# A minibinder against a TetR-family regulator from Shimia

The surface covered by the binder was mostly helical, with exposed aliphatic and aromatic side chains interspersed among charged and polar ones. It belonged to a TetR-family transcriptional regulator from Shimia, and the sequence used may be just one domain of that protein.

Target sequence: MQGLSGTTLAKVADRAGVSQGVLVFHFKSKSGLLNATCRHLIEDYMQLWQPALDLINPAERITGLVRADFDPSICSPQQLALWFAFWGEGNAHNWYDDFCRDAERQRTDAMIDTCRALVPSENPEILAQSIDCFIDGLWLQMHLQGEKVTPQDAQERALGHLHLLLPNIV

The binder was a 65-residue, three-helix protein.

Starting binder sequence: MKKPESDEEKFEKALKKFEEAMDEIKKNPDGSISDEQYEKAQDLLGELFLILIKSGEFNIFDWLA

Predicted starting complex, target first:
Amino acid sequence: MQGLSGTTLAKVADRAGVSQGVLVFHFKSKSGLLNATCRHLIEDYMQLWQPALDLINPAERITGLVRADFDPSICSPQQLALWFAFWGEGNAHNWYDDFCRDAERQRTDAMIDTCRALVPSENPEILAQSIDCFIDGLWLQMHLQGEKVTPQDAQERALGHLHLLLPNIV
Amino acid sequence: MKKPESDEEKFEKALKKFEEAMDEIKKNPDGSISDEQYEKAQDLLGELFLILIKSGEFNIFDWLA
């Protein structure tokens, strides 16, 4: 990803009527701009998973939550690089603000609550963790292997794993 | 039901708003920027950066390096 970012940034600066150097000077707070970019990524992600919460049937709801994590608009190679950079740099550089933390908590709680509705006599937090950790592993495979593992391929694996965990439900 | 905006439409919309935000900042007589002006411009730039990252035209890590 070399050489193209300078040309694109020049286009933004030209439209704004400032030099690229002035743009860099005014917005050189790396953590602030990274947070602003992350907020928009997280907002896009929320738009994909939150509609599943309108599904009254918890089996359909959990399937919807899993499917949302593999929408190509959120987990392309470029976006996965951004997600992993945020997670890798967040603690060390304190880039992760309260909005981002709250959004992650909401998604985690949505999965736990859905699991609780499905398996009230078992440990829904462990079930939710199994599902979400498997998804994280698939995202890592997609990131490391590039386009050899597509979002559709990974979604099929995640749904297969969900079926193994909940065979009479999903 | 509204049609979903394309990434191109979102980019042009955000870019126009960013231009307007920068024009207002340029009018400040002492070169100052209010917190509200800065936050608005930074948010719009963050939106533009995300769209460019999704298209493969921009690597935010080159900016942050």

All structures and binding changes here were computed, and none was measured. Each variant was made from the baseline, the best design up to that point, and compared with it.

## The binder's second helix

With Q42→M + G46→T in place, the binder was predicted to underperform the baseline by a wide margin. Binder Q42 had rested against target F27, G32 and L33, while G46 had only grazed target L33, A36, T37 and H40. The variant could not be placed reliably on the target. A branched threonine may have crowded a spot where glycine let the helix lie close, but the two mutations were not separated.

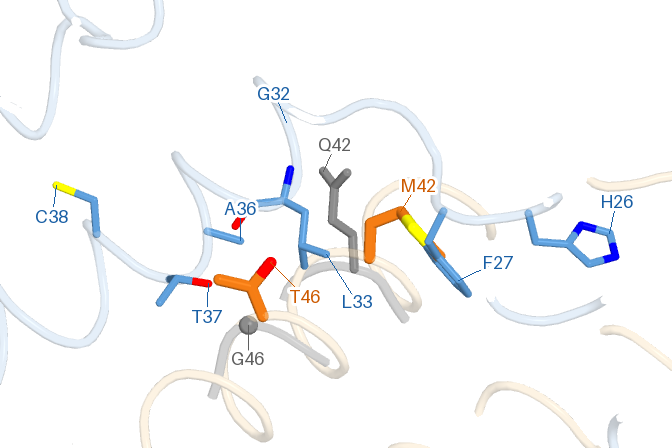
Q42→M + G46→T laid onto the earlier pose near target F27, G32, L33 and A36, with old side chains gray, new ones orange and target residues blue. These views use one predicted model apiece and draw its polar contacts as dashes; the text counts only contacts that most of the models share.

Predicted binding by the I53→V variant resembled that of the baseline. Both side chains leaned on target Q78, so the extra carbon of isoleucine appeared dispensable. The starting design remained the baseline.

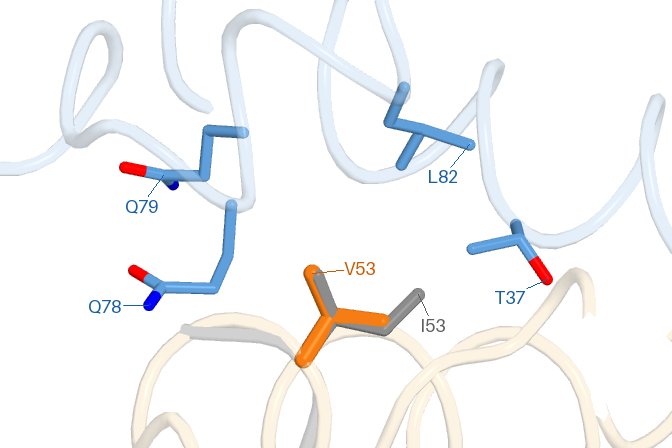
I53→V beside target Q78, Q79 and L82.

Computed binding after K54→F was far worse than that of the baseline. Binder K54 had formed a salt bridge with target D44 and lain against Q79, whereas the variant had no dependable binding pose. A rigid, uncharged ring was probably a poor substitute for a flexible cation at this polar site.

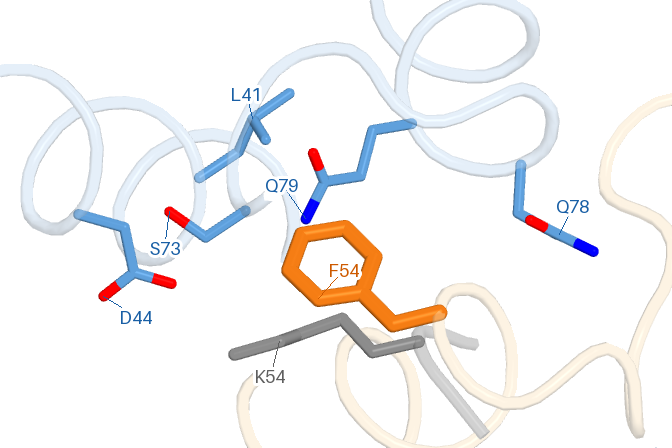
K54→F near target D44, Q78 and Q79.

## The third helix and the periphery

With F58→L + W63→F, the binder was predicted to hold the target more firmly. In the loop before helix 3, F58 had only brushed target S5, and L58 made no lasting contact in this model. Binder W63 had met target V24 and L33, while F63 nestled among L4, K30, L33 and L34. The smaller ring may have fitted this largely nonpolar hollow better, although neither mutation was tested alone. Both were carried into the new baseline.

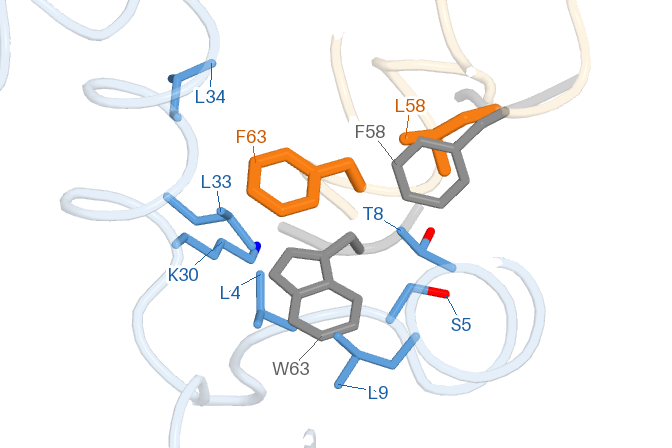
F58→L + W63→F among target L4, S5, K30, L33 and L34.

For Y38→K, the prediction was a tie with the baseline. Binder Y38, in helix 2, had lain against target F27, and lysine only skimmed H26 and F27. That aromatic pairing seemed to contribute little, and the baseline stayed unchanged.

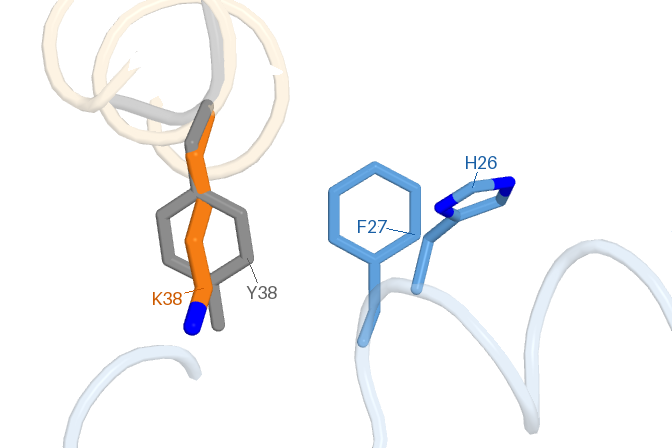
Y38→K next to target H26 and F27.

With K10→E + I60→A, the modelled complex seemed just as tightly bound. Binder position 10 had no persistent contact with either charge, and alanine at 60 still reached target A81 and L82. Elsewhere, binder F61 picked up target H143 and L64 picked up A85, while the K54 salt bridge and a backbone hydrogen bond from L64 to target K30 disappeared. These changes may have offset one another. The pair was not kept.

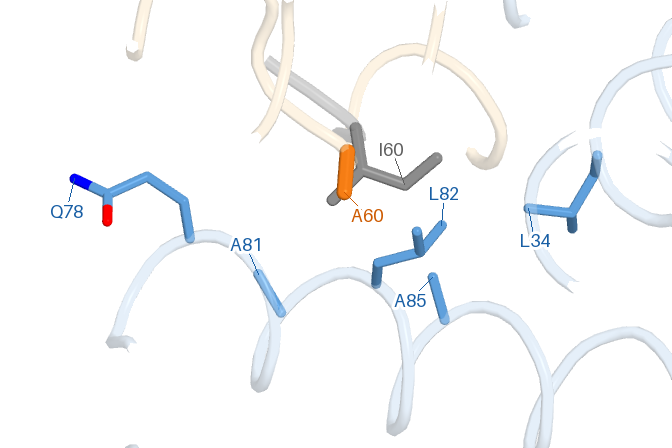
I60→A facing target A81 and L82.

With K10→M + G56→E in place, the binder fell short of the baseline in the prediction. Binder position 10 again stayed clear of the target. Loop residue G56 had scarcely reached target Q78, whereas glutamate lay against it and formed a hydrogen bond. The added contacts did not explain the decline. The loop may have needed glycine's conformational freedom, though K10→M could also have contributed.

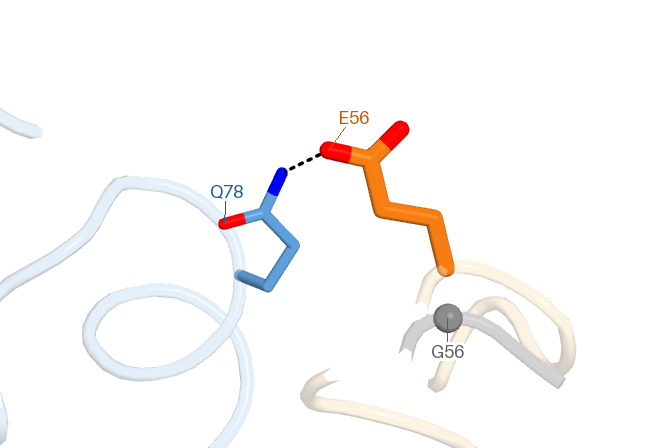
G56→E beside target Q78.

## The central helix and the binder's tail

Predicted binding by the L50→Y + K54→A variant trailed that of the baseline. Binder L50 had sat against target H40 and L41. Tyrosine kept those neighbors, extended to L82 and hydrogen-bonded to D44 and Q79. Alanine at 54, however, gave up the D44 salt bridge and nearly lost touch with Q79, and several contacts elsewhere also vanished. Neutral hydrogen bonds may have been inadequate replacements for the lysine, but tyrosine's own effect remained unknown.

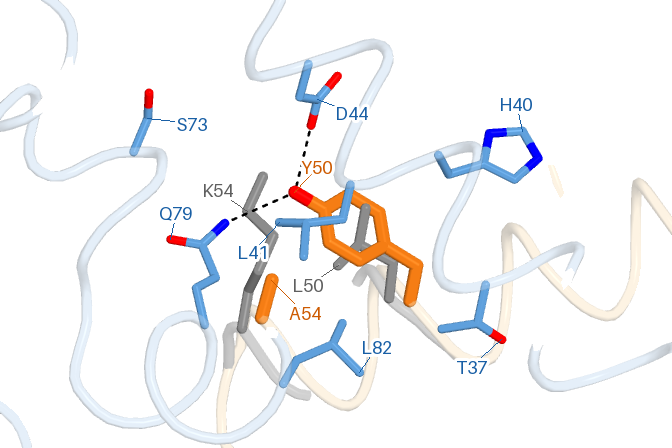
L50→Y + K54→A near target H40, L41, D44 and Q79.

Modelled binding after I33→A + G46→F was worse than that of the baseline. Shortening binder I33, in the loop before helix 2, removed its contact with target H26. Phenylalanine at 46 pressed against target F27, L33 and A36, and the binder adopted a different pose. As with threonine, a side chain here may have obstructed the helix's close approach, although the lost isoleucine was another possible cause.

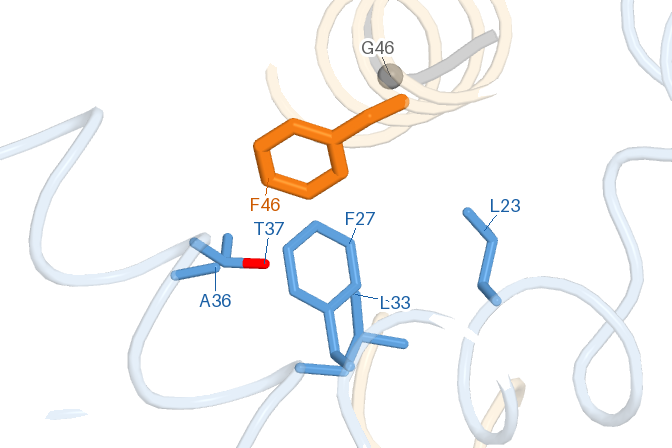
G46→F near target F27, L33 and A36, with the old binder laid onto the new pose.

With K54→A + L64→I, the binder was expected to hold the target less firmly. Binder A54 still touched target Q79 but could not pair with D44. L64 had made a backbone hydrogen bond to target K30, whereas I64 lay against L34 and W95, and binder F63 now bonded to K30 through its backbone. Every variant replacing K54 had scored poorly, suggesting that lysine suited the site, though alanine was never tested alone.

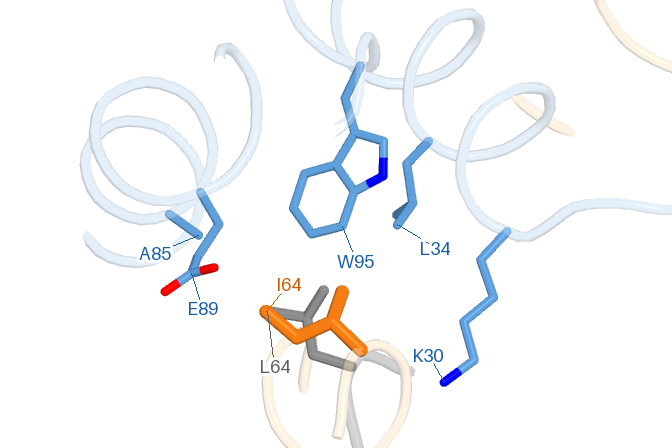
L64→I among target K30, L34 and W95.

## The first helix and its neighbors

For K3→E, the calculation came out level with the baseline. Neither residue near the binder's N-terminus engaged the target consistently, which fitted the indifference to charge reversal. Distant additions, such as binder L50 meeting target T37, brought no evident benefit, and K3 stayed.

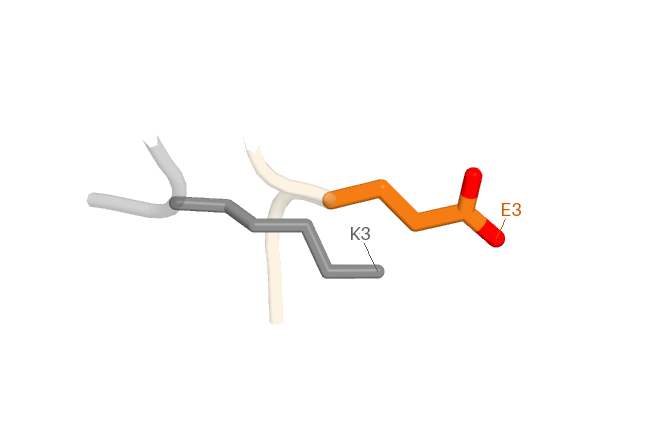
K3→E, with the old binder laid onto the new pose and no target residue close enough to draw.

With I25→Q, the predicted complex seemed about as tightly bound as before. Binder I25 had lacked a regular partner, and glutamine hydrogen-bonded to target H26. Other binder residues gained contacts with target F25 and H26, while binder Q42 and L45 lost contacts with G32 and L33. A hydrogen bond at the rim competes with water, which may have limited its value. The mutation was not retained.

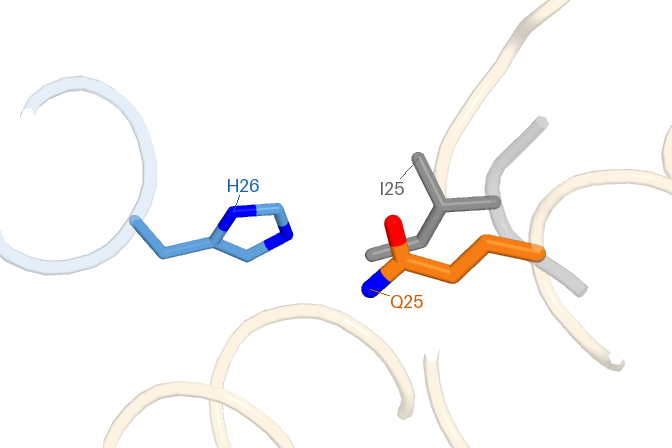
I25→Q beside target H26.

With E19→K in place, the binder was predicted to outperform the baseline. Both side chains only grazed target A16 in this comparison, and the one new contact was remote, between binder F63 and target T8. Local contacts thus offered little explanation. Lysine's positive charge may have suited the backbone carbonyls near the end of the target helix carrying A16. This variant became the baseline.

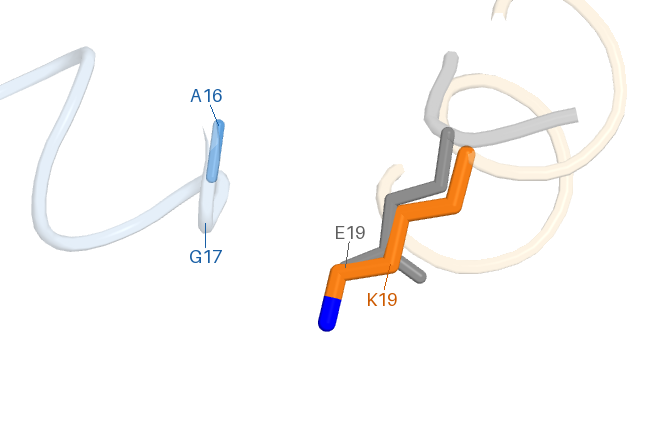
E19→K near target A16 and G17.

Computed binding by the I25→V + F49→I variant surpassed that of the baseline. Binder position 25 stayed at the very edge of target H26. In helix 2, F49 had contacted target V12, L33 and T37, while isoleucine retained only L33 and T37. Binder L64 gained target L34, whereas E57 and F63 lost contacts with K11 and K30, respectively. A compact side chain at 49 may have let the helix seat better, but credit could not be divided. Both mutations entered the baseline.

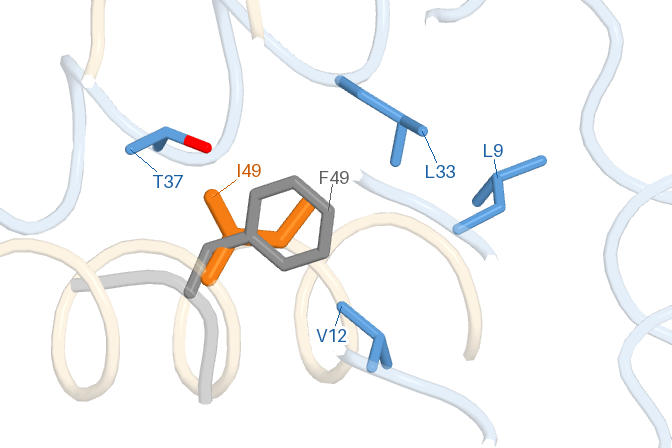
F49→I near target V12, L33 and T37.

## Around target F27 and H40

Predicted binding after A21→L + Q42→D was poorer than that of the baseline. Binder position 21 had no regular target partner before or after. Q42 had rested on target F27 and G32, whereas aspartate hydrogen-bonded to the K28 backbone and touched L33. Binder F18, M22 and A41 all lost contact with target F27, as F18 and M22 moved toward H26 and V18, respectively.

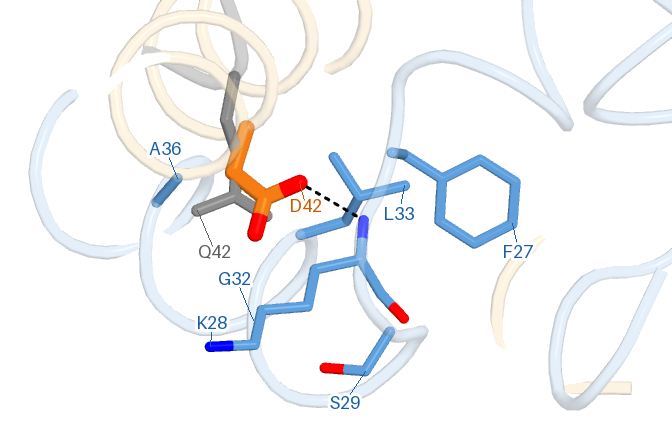
Q42→D near target F27, K28, G32 and L33.

With Q42→D alone, the modelled binder held the target just as firmly as the baseline did. Aspartate made the same new contacts, and the same binder residues left target F27. That rearrangement was therefore tolerable, pointing to A21→L, alone or in combination, as the previous variant's liability. Leucine might have disturbed the binder's internal packing. Q42 was retained.

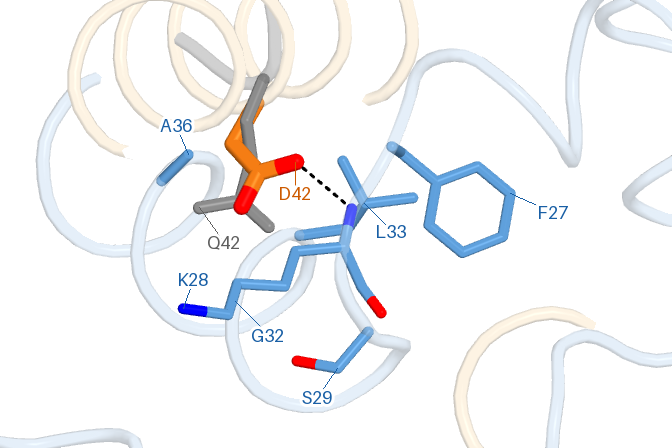
Q42→D on its own, near target F27, K28 and L33.

For E47→L, the computed result was equivalent to the baseline. Both side chains lay against target H40, and binder G46 gained a backbone hydrogen bond to target T37. The contact with histidine apparently did not require a negative charge. E47 stayed.

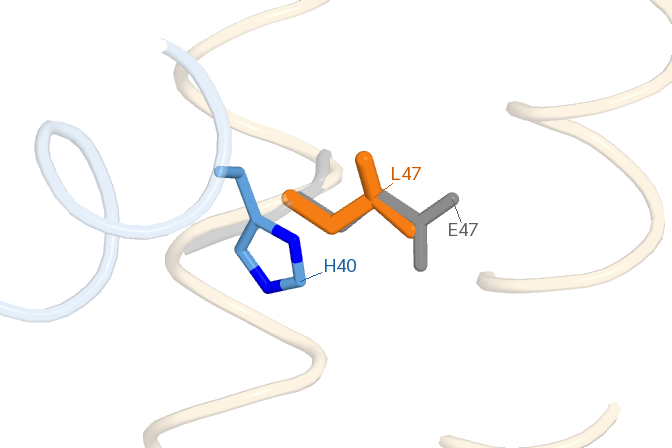
E47→L against target H40.

With M22→V, the complex seemed no more or less tightly bound in the prediction. Binder M22 had contacted target H26 and F27, while valine met H26 and the target's own V22. Binder F18 shifted from target L23 and F27 to A16, V18 and H26, and A41 also left F27. This patch again appeared to accept an alternative packing arrangement, and the baseline stood.

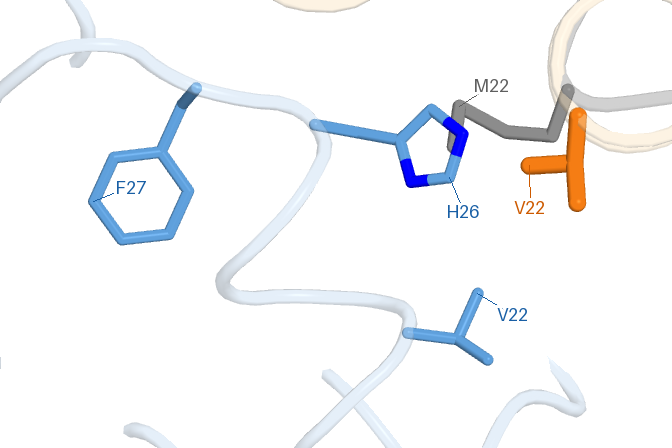
Binder M22→V near target V22, H26 and F27.

## What the target wants from a binder

The best design overall carried E19→K + I25→V + F49→I + F58→L + W63→F and was predicted to bind far better than the starting design.

Final binder sequence: MKKPESDEEKFEKALKKFKEAMDEVKKNPDGSISDEQYEKAQDLLGELILILIKSGELNIFDFLA

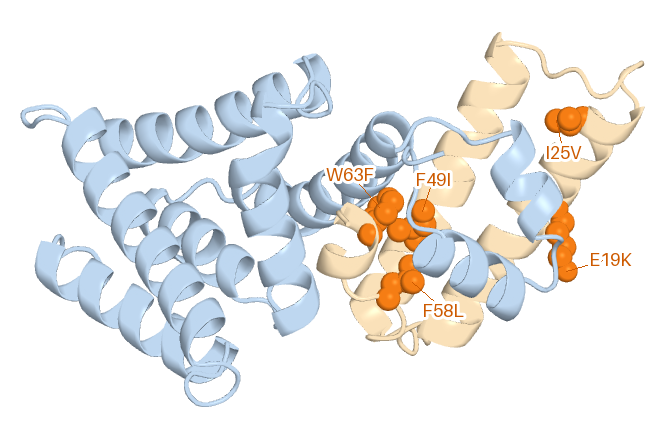
The final complex, with the target pale blue, the binder pale orange and side chains that differ from the start as orange spheres.

The predictions favored a nonpolar core of moderately sized side chains. In the confidently modelled final complex, binder L45, I49 and L50 covered target F27, L33, T37, H40 and L41, while F63 and L64 met T8, L33, L34 and W95. Binder L58 now reached target T8 and K11. Smaller residues at 49, 58 and 63 accompanied predicted gains, always as part of paired mutations.

At the edges, the predictions favored lysine at binder 54, opposite target D44, although one variant lost that salt bridge without penalty. They also favored lysine at 19, which in the final model hydrogen-bonded to the backbone of target A16 and touched V18. Binder E8 and E57 paired with target R15 but were never varied. Binder F18, M22, Y38, A41 and Q42 surrounded target F27 in a forgiving patch, and positions 3, 47, 53 and 60 also accepted the substitutions tried.

The clearest single mutation to avoid was phenylalanine at binder 54. With less certainty, the predictions argued against replacing glycine at 46 or 56, or enlarging A21. Added contacts alone were a poor guide to predicted binding on this surface.